# A nanobody against Immunity protein 51: review of the interface

This site on Immunity protein 51 posed a mixed chemical problem. Its helices, loops and a neighbouring strand presented acidic side chains, nonpolar patches and exposed backbone close together. A binder had to cover the nonpolar surface without stripping water from polar groups and leaving them unpaired.

Target sequence: MAHPDDFSALEPVRFVAGITASSIIYSPGGPEYHGHSSVLDAHGIEGSGYDFTGALQAVLTDRSPESMSAVGFDPEAGMVSVYGNDTDALLVAAKELHTLIVDAAALDAALHRAAELGFED

Starting nanobody (VHH): QWQLVESGGGLVQAGGSLRLSCTASGFTVSRYNMGWYRQTAGNEREWVAFITKKGVTKYADSVKGRFTISRDNAKNTVYLQMNSLKPEDTAVYYCATVGGSREEGYGYWGQGTPVTVSS

Structure prediction before any mutation:
Amino acid sequence: MAHPDDFSALEPVRFVAGITASSIIYSPGGPEYHGHSSVLDAHGIEGSGYDFTGALQAVLTDRSPESMSAVGFDPEAGMVSVYGNDTDALLVAAKELHTLIVDAAALDAALHRAAELGFED
Amino acid sequence: QWQLVESGGGLVQAGGSLRLSCTASGFTVSRYNMGWYRQTAGNEREWVAFITKKGVTKYADSVKGRFTISRDNAKNTVYLQMNSLKPEDTAVYYCATVGGSREEGYGYWGQGTPVTVSS
């Protein structure tokens, strides 16, 4: 079972513990954006919470469909939000989201896959 | 508002087949990723299969090659064809949306449909 400390290395992804459900959150638009500008331009997107959520759903569908099936998503333009009771699934989602944040090639591939799977906003 | 009603469960001998149905009301199944889950007494729910909006299917390793998820949009229904059933497939089966928001049915499912596989 994942603990809040397991998320500490995944900044800027943050874990929020809750009584009935926990969540991970990420607010795009920080320093990480400078590494992604050409990818965002190529896809015609701004890198919103919706864009990152679609990419994350695509990666989870291919790499950990059980985690995709264990969590919910409640994004906004300024925030990715993934929530659920299965903290191991949340940790998987947080690790994949962190990869999309720090690796522009991973983000590019995930955005293409999101279009194929129907996860575009 | 949103409802999902599972049916088609029953008692079957090992090696047999069953087809489960999940009929939705209040929303259109083709606009959502849909999945099947199962639960035995005293255990957490186990994911079985899902189908994306665009028809891509994924399966748990324990059922891959034996179970098939499909969708009939005209009937607003998702199916789970279960072949080569084993006693360990005995569970209550539930359907749900996959990856939905709190407002769009995350974590909602009905009473389920029980499946018993006898040896």
């Amino acid at each position: 079972m994942a603990h809040p400390d397991d998320f500490s290395a995944l900044e800027p992804v943050r874990f929020v513990a809750g009584i009935t459900a926990s969540s991970i959150i990420y607010s795009p638009g920080g320093p990480e954006y400078h590494g992604h500008s050409s990818v965002l331009d190529a896809h015609g997107i701004e890198g919103s919470g919706y864009d990152f959520t679609g990419a994350l759903q695509a990666v989870l569908t291919d790499r950990s469909p059980e985690s995709m099936s264990a969590v919910g998503f409640d994004p906004e333009a300024g925030m990715v939000s993934v929530y659920g009771n299965d903290t191991d699934a949340l940790l998987v989602a947080a690790k994949e989201l962190h990869t999309l944040i720090v690796d522009a090639a991973a983000l590019d591939a995930a955005l293409h896959r999101a279009a194929e799977l129907g996860f575009e906003d | 508002q949103w409802q999902l009603v599972e049916s088609g469960g029953g008692l079957v001998q090992a090696g047999g087949s069953l087809r489960l149905s999940c009929t939705a009301s209040g929303f259109t199944v083709s606009r959502y990723n849909m999945g099947w889950y199962r639960q035995t007494a005293g255990n957490e729910r186990e994911w079985v299969a899902f189908i994306t909006k665009k028809g891509v299917t994924k399966y748990a390793d324990s059922v891959k090659g034996r179970f098939t998820i499909s969708r009939d949009n005209a009937k607003n229904t998702v199916y789970l064809q279960m072949n080569s059933l084993k006693p360990e497939d005995t569970a209550v089966y539930y359907c749900a949306t996959v990856g939905g928001s709190r407002e769009e049915g995350y974590g909602y499912w009905g009473q389920g449909t029980p499946v018993t596989v006898s040896s």

The structures and binding effects described here were all model predictions, and experiments might show something different. Residues are numbered sequentially along each chain, not by an antibody scheme. Each mutant was made from the incumbent, the best binder up to that point.

In the starting model, binder framework residues Y37 and W47 met the target helix around S69. CDR2 reached from that region to target residues A115 through G118, while CDR3 lay along the target loop around F73 and against Y83.

## The helical face and its rim

The first mutant was F50→M/V98→Q. Binder F50 had rested against target T61, P65 and M68, and binder V98 against target M68 and S69. The verdict on predicted binding was that it worsened greatly. M50 kept the same partners, but Q98 retained only S69. Farther along CDR3, R102 lost its hold on target Y83, and Y106 lost a hydrogen bond to the target A70 backbone. A flexible chain and a polar amide may have covered this patch less well than a ring and a branched hydrocarbon, though neither mutation was tested alone.

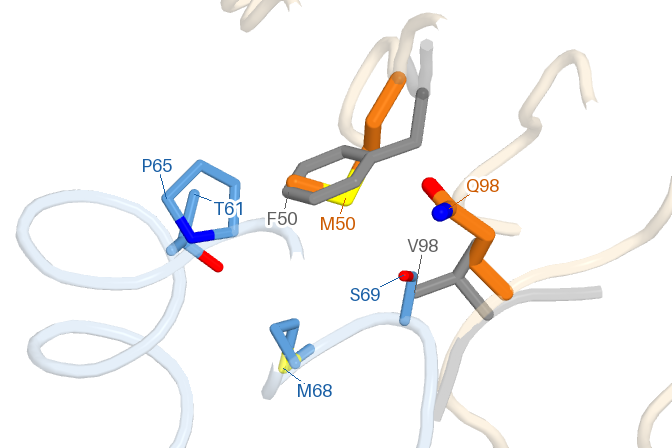
Binder F50→M/V98→Q beside target T61, P65, M68 and S69, with old side chains in gray, new ones in orange and target residues in blue. Throughout, dashed lines are the polar contacts of just the one model drawn; only those that persist from model to model count as bonds in the text.

K53→L/K58→N replaced two CDR2 lysines. K53 had donated a hydrogen bond to the target G118 backbone. K58 had lain across target T61 and P65 and formed a salt bridge with D62, though close to the like charge of target R113. Predicted affinity for this variant went down sharply. L53 found no lasting partner, N58 only grazed target L117, and the bond from binder Y106 to target A70 disappeared. The lysines' reach and charge probably suited this acidic surface, but their separate contributions remained unknown.

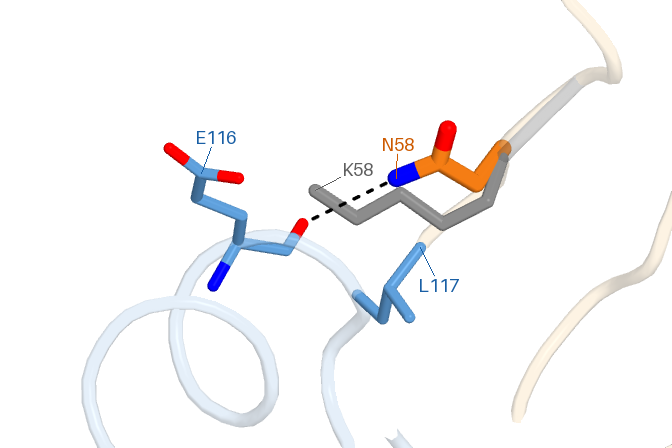
Binder K58→N with target E116 and L117, the old binder superimposed on the new pose.

In CDR1, N33→D changed a residue that had only brushed target M68 and F119. Frankly, the mutant looked like a wash in the predictions, and the starting design remained the incumbent. D33 settled against F119. Any benefit from the closer contact may have been offset by the cost of putting a carboxylate beside a nonpolar ring.

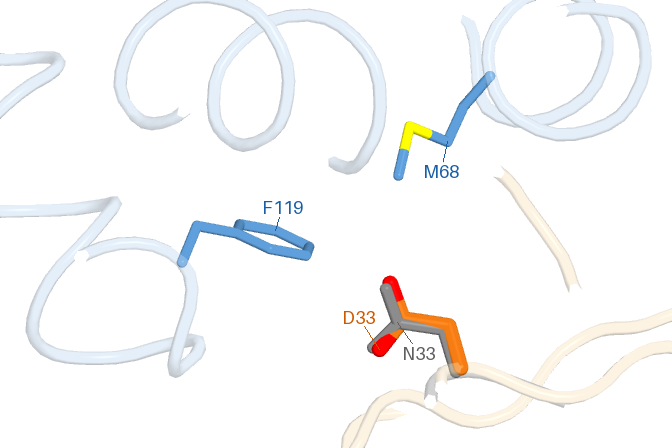
Binder N33→D near target M68 and F119.

V98→Y put an aromatic ring where valine had contacted target M68 and S69. In silico, the mutation lowered affinity for the target. Y98 kept both partners, binder T52 gained contact and a hydrogen bond with target L117, and binder K54 gained a salt bridge to target E120. However, binder F50 came away from target P65 and M68, and binder Y37 lost its bond to the S69 backbone. The larger side chain seemed to tip the nanobody, trading central contacts for less useful ones at the rim.

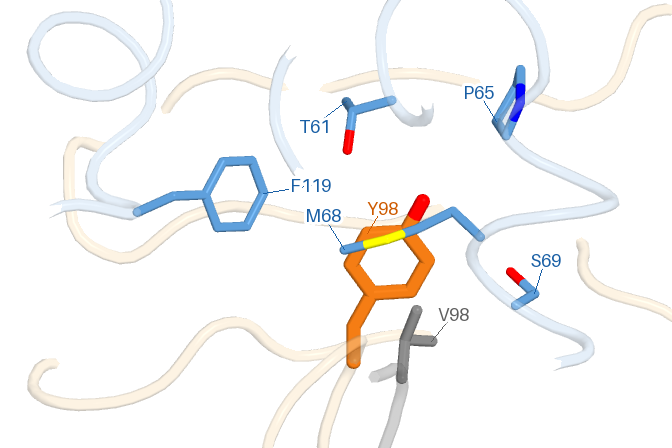
Binder V98→Y among target T61, P65, M68, S69 and F119.

## CDR3 and the target loop around F73

G99→L added a side chain to a glycine that had sat lightly against target Q57, M68, V71, G72 and F73. The variant was expected to bind far less tightly than the incumbent. It could not be placed reliably on the target, so no new contacts could be read. With so many neighbours around the glycine, lack of room was the likely cause.

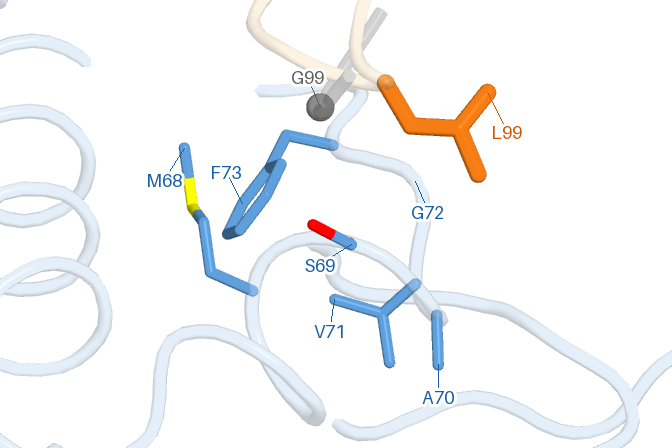
Binder G99→L beside the target stretch from M68 to F73.

Next came N33→T/R102→Y. Binder N33 had been in marginal contact with target M68 and F119. Binder R102 had formed a salt bridge with target D74 and leaned on target Y83, also bonding to it through its own backbone. Here the computed verdict was improved binding, and the double mutant became the incumbent. T33 only skimmed F119. Y102 kept both interactions with Y83 but gave up the salt bridge, and binder Y106 lost its bond to target A70. An aromatic neighbour may have suited Y83, although the contacts did not clearly explain the gain or show which mutation supplied it.

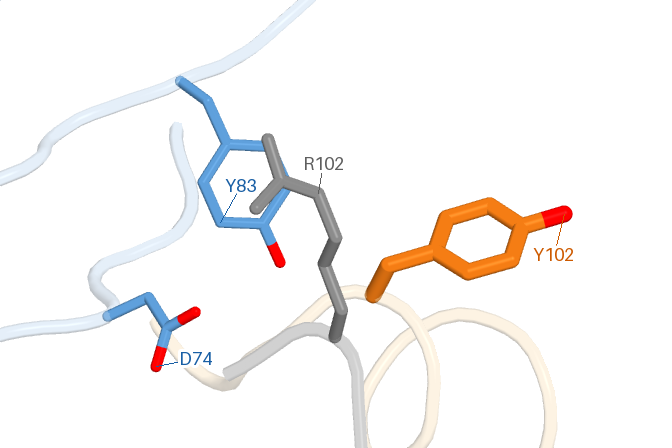
Binder R102→Y with target D74 and Y83.

K53→S/G99→Y altered the lysine that touched and hydrogen-bonded to target G118, along with the glycine beside target M68 and V71 through F73. Predicted affinity fell steeply. No dependable bound arrangement emerged. The result echoed G99→L and again suggested that position 99 could not accept bulk, though shortening K53 may have contributed.

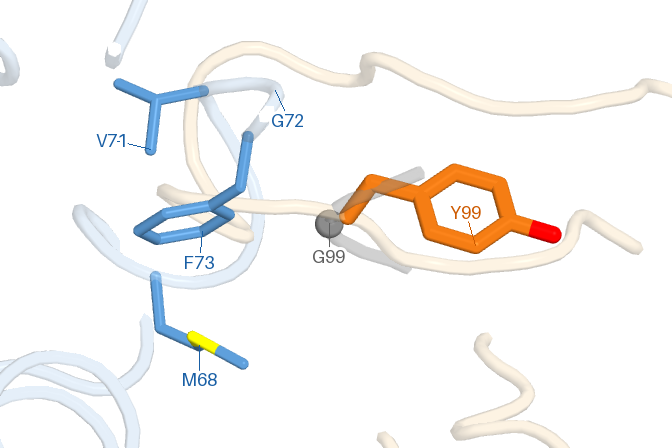
Binder G99→Y with target M68, V71, G72 and F73, the variant overlaid on the earlier design's pose.

In S101→W/Y102→L, the serine had made glancing contact with target F73 and Y83, while the tyrosine had rested on Y83 and bonded to it through the backbone. On balance, modelled binding looked unchanged, and neither mutation was kept. Despite its size, W101 merely brushed target V71, F73 and Y83. L102 preserved the backbone bond without the side-chain contact, and binder W47 showed a hydrogen bond to target S69 that the incumbent lacked. Position 101 probably faced mostly into solvent, and small gains and losses may have cancelled.

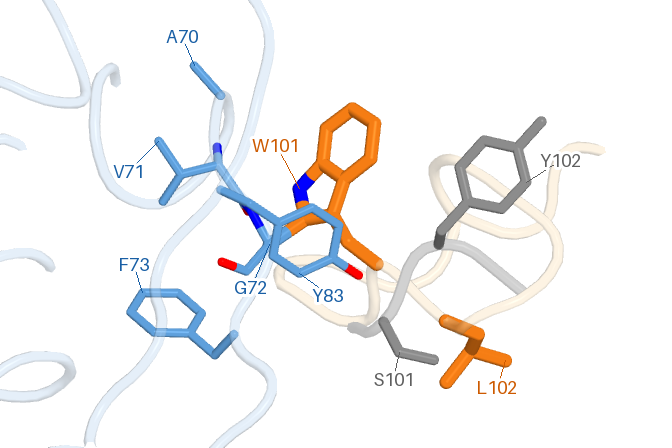
Binder S101→W/Y102→L near target A70, V71, G72, F73 and Y83.

E103→R reversed the charge of a CDR3 residue that had no persistent contact with the target. In silico, this raised affinity, and R103 joined T33 and Y102 in the incumbent. The arginine formed a salt bridge with target D74, which had lost its earlier partner at binder position 102. The gain plausibly came from restoring that pairing while removing a negative charge near an acidic surface.

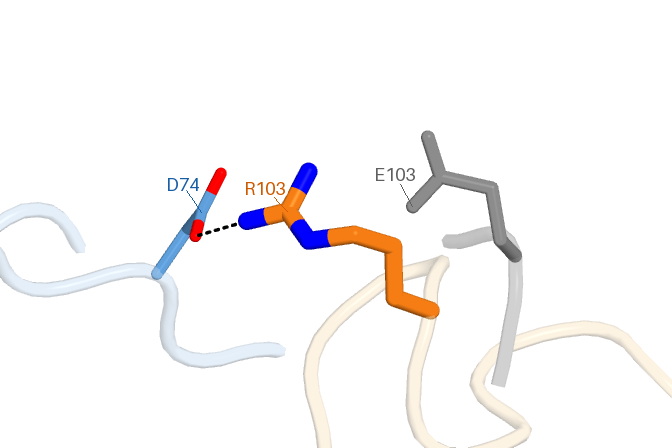
Binder E103→R and target D74, with the old binder superimposed on the new pose.

Y102→R restored the original residue where tyrosine had lain against target Y83 and bonded to it through the backbone. This variant was predicted to bind less tightly than the incumbent. R102 kept only a faint contact with Y83 and did not recover its bridge to target D74. With binder R103 already present, a second arginine may have been redundant and unsettled the loop. This single mutation favored tyrosine over arginine, at least in this background.

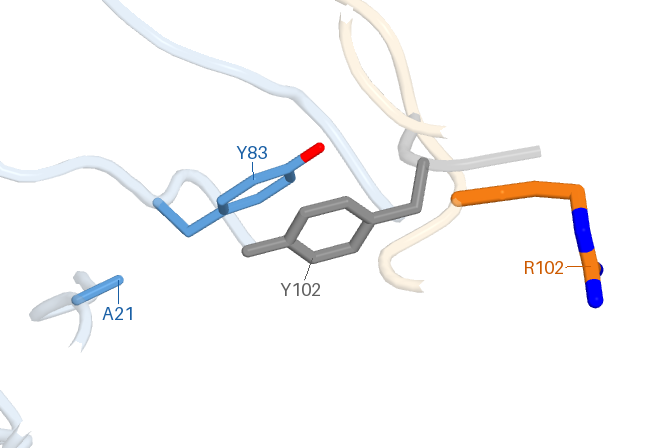
Binder Y102→R with target A21 and Y83.

## The L117 patch and the D74 flank

T52→N/Y102→P changed both CDR2 and CDR3. T52 had lightly touched target T61, L117 and F119, and Y102 had engaged target Y83. The predicted verdict was much weaker binding. The model gave no trustworthy placement for the mutant. Proline restricts the backbone and lacks an amide hydrogen, while asparagine brought a more polar group to a largely nonpolar patch. Either could have been responsible.

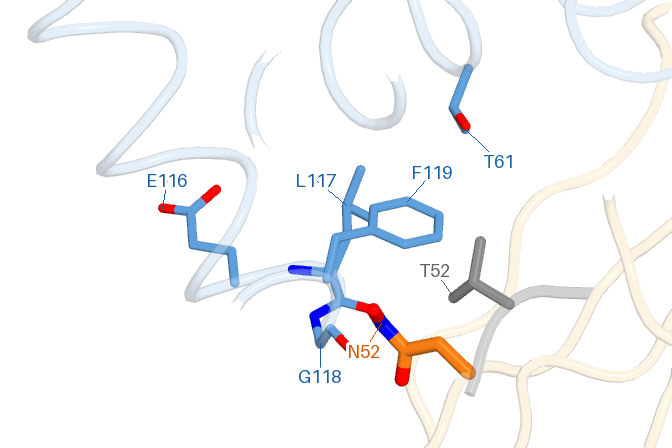
Binder T52→N among target T61, E116, L117, G118 and F119.

K53→Y/K54→L replaced the adjacent lysines of CDR2. K53 had bonded to the target G118 backbone, and K54 to the target A115 backbone while lying along L117 and G118. Predicted affinity dropped a long way, and the binding geometry was left uncertain. Exposed carbonyls at the end of a helix generally suit positively charged hydrogen-bond donors, so tyrosine and leucine were probably a poor pair of substitutes.

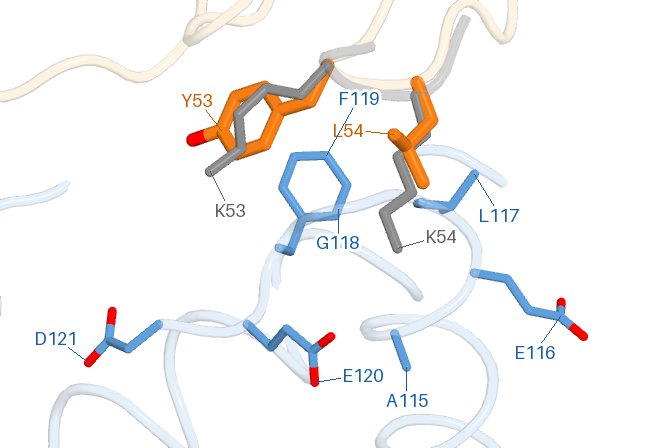
Binder K53→Y/K54→L beside the target segment from A115 to D121.

K53→R/Y102→T exchanged the lysine bonded to target G118 for another basic residue and shortened the side chain resting on target Y83. Frankly, the mutant looked like a step backward for predicted binding. R53 kept the hydrogen bond, pressed against G118 and added a salt bridge to target D121, while T102 retained only the backbone bond to Y83. Elsewhere, binder R103 lost its bridge to target D74, binder S101 left D74, and binder Y106 left target V71. The losses along CDR3 seemed to outweigh the new charge pair, though the two mutations were not separated.

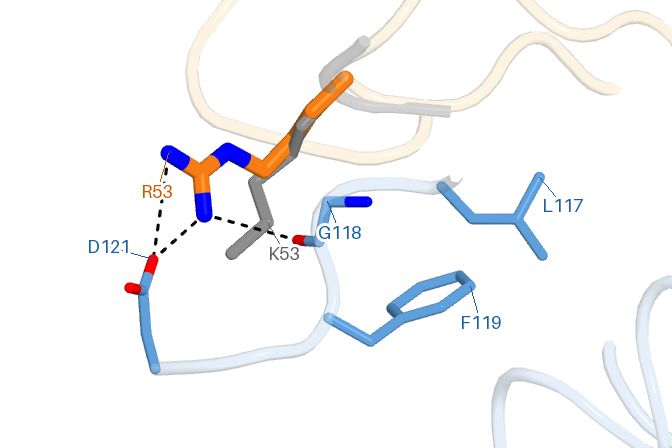
Binder K53→R with target L117, G118, F119 and D121.

G100→V put a branched residue in place of a glycine whose backbone had hydrogen-bonded to that of target F73. In silico, affinity decreased. V100 only grazed target G72 and F73, and the backbone bond shifted to binder G99. Binder Y106 also lost its contacts with target V71, G72 and Y83. Valine allows fewer backbone conformations than glycine and probably forced the loop into a less favorable shape.

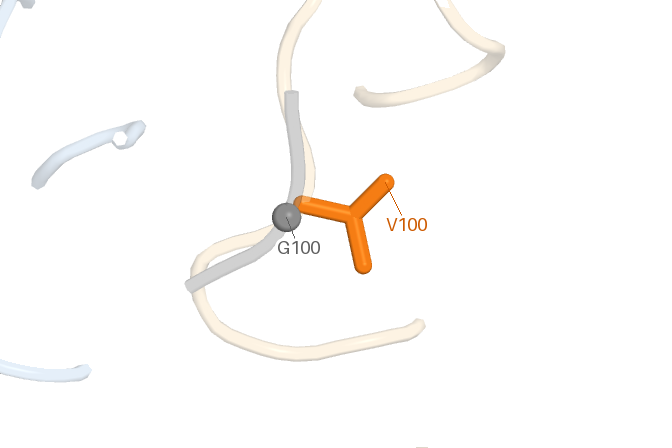
Binder G100→V, with no target residues drawn.

In T52→V/Y106→R, the threonine had been loosely in touch with target T61, L117 and F119, and the tyrosine had covered target V71, G72 and Y83. The variant was expected to bind more tightly than the incumbent, and both mutations were carried forward. V52 nestled against L117 and F119, whereas R106 had no stable partner. Binder K54 gained contact with target E116 and a backbone-to-backbone bond with L117. Binder F50 reached target S69, and binder K58 no longer sat close to target R113. Swapping a hydroxyl for a methyl plausibly seated CDR2 better on the nonpolar patch. Still, added positive charge near an acidic target could also have helped, so valine could not take sole credit.

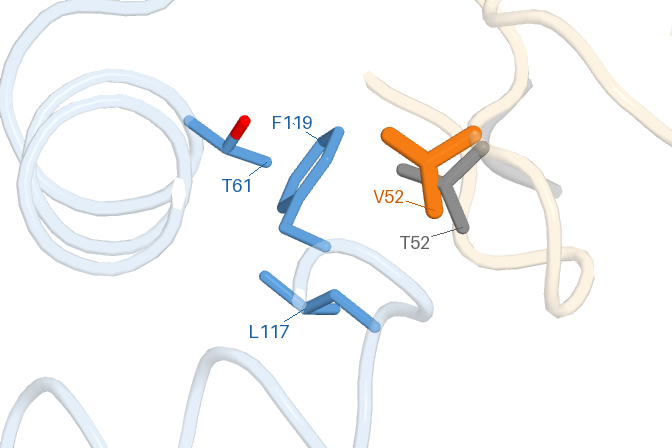
Binder T52→V with target T61, L117 and F119.

V52→K/Y102→F changed the valine lying against target L117 and F119, and a tyrosine that by then made no consistent target contact. The verdict on modelled binding was a large loss. No reliable complex was obtained. Forcing a long, charged side chain into the nonpolar patch seemed a likelier cause than removing the tyrosine hydroxyl, but no single mutant tested that inference.

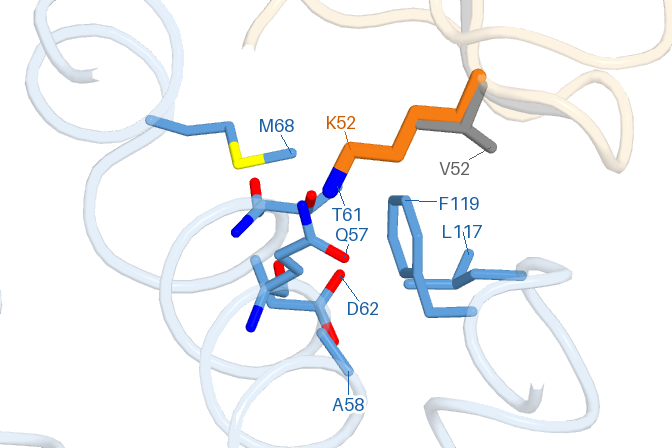
Binder V52→K with target Q57, A58, T61, D62, M68, L117 and F119, the variant overlaid on the earlier design's pose.

## The interface as a whole

The best design overall was N33→T/T52→V/R102→Y/E103→R/Y106→R. It was predicted to bind far better than the starting nanobody, and its interface was modelled with confidence.

Final sequence: QWQLVESGGGLVQAGGSLRLSCTASGFTVSRYTMGWYRQTAGNEREWVAFIVKKGVTKYADSVKGRFTISRDNAKNTVYLQMNSLKPEDTAVYYCATVGGSYREGRGYWGQGTPVTVSS

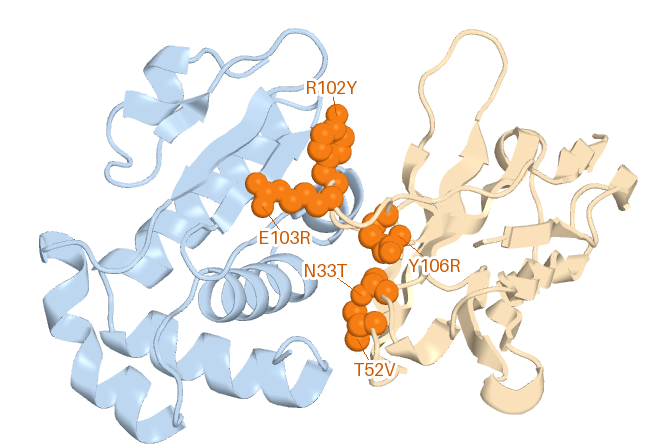
The whole final complex, with the target in pale blue, the binder in pale orange and side chains that differ from the start as orange spheres.

On the target's helical face from T61 to S69, the predictions favored keeping the binder's aromatic Y37, W47 and F50 and its compact, nonpolar V98, with K58 reaching target D62. Around target L117 and F119, they favored a small hydrophobic residue at binder position 52, with V56 also covering L117. Binder K53 and K54 supplied long, basic side chains at the end of the neighbouring helix.

In CDR3, the predictions favored glycines at 99 and 100, with G99 making the backbone bond to target F73 in the final model, and arginine at 103 to pair with target D74. Tyrosine was preferred to arginine at 102, although T33, Y102 and R106 were not among the steady contacts of the final interface.

The predictions argued against added bulk at binder positions 98 through 100. On the less direct evidence of double mutants, they also argued against an amide or a charge at 52, proline at 102, and removing the CDR2 lysines. New salt bridges to target E120 or D121 did not pay when established contacts were lost with them.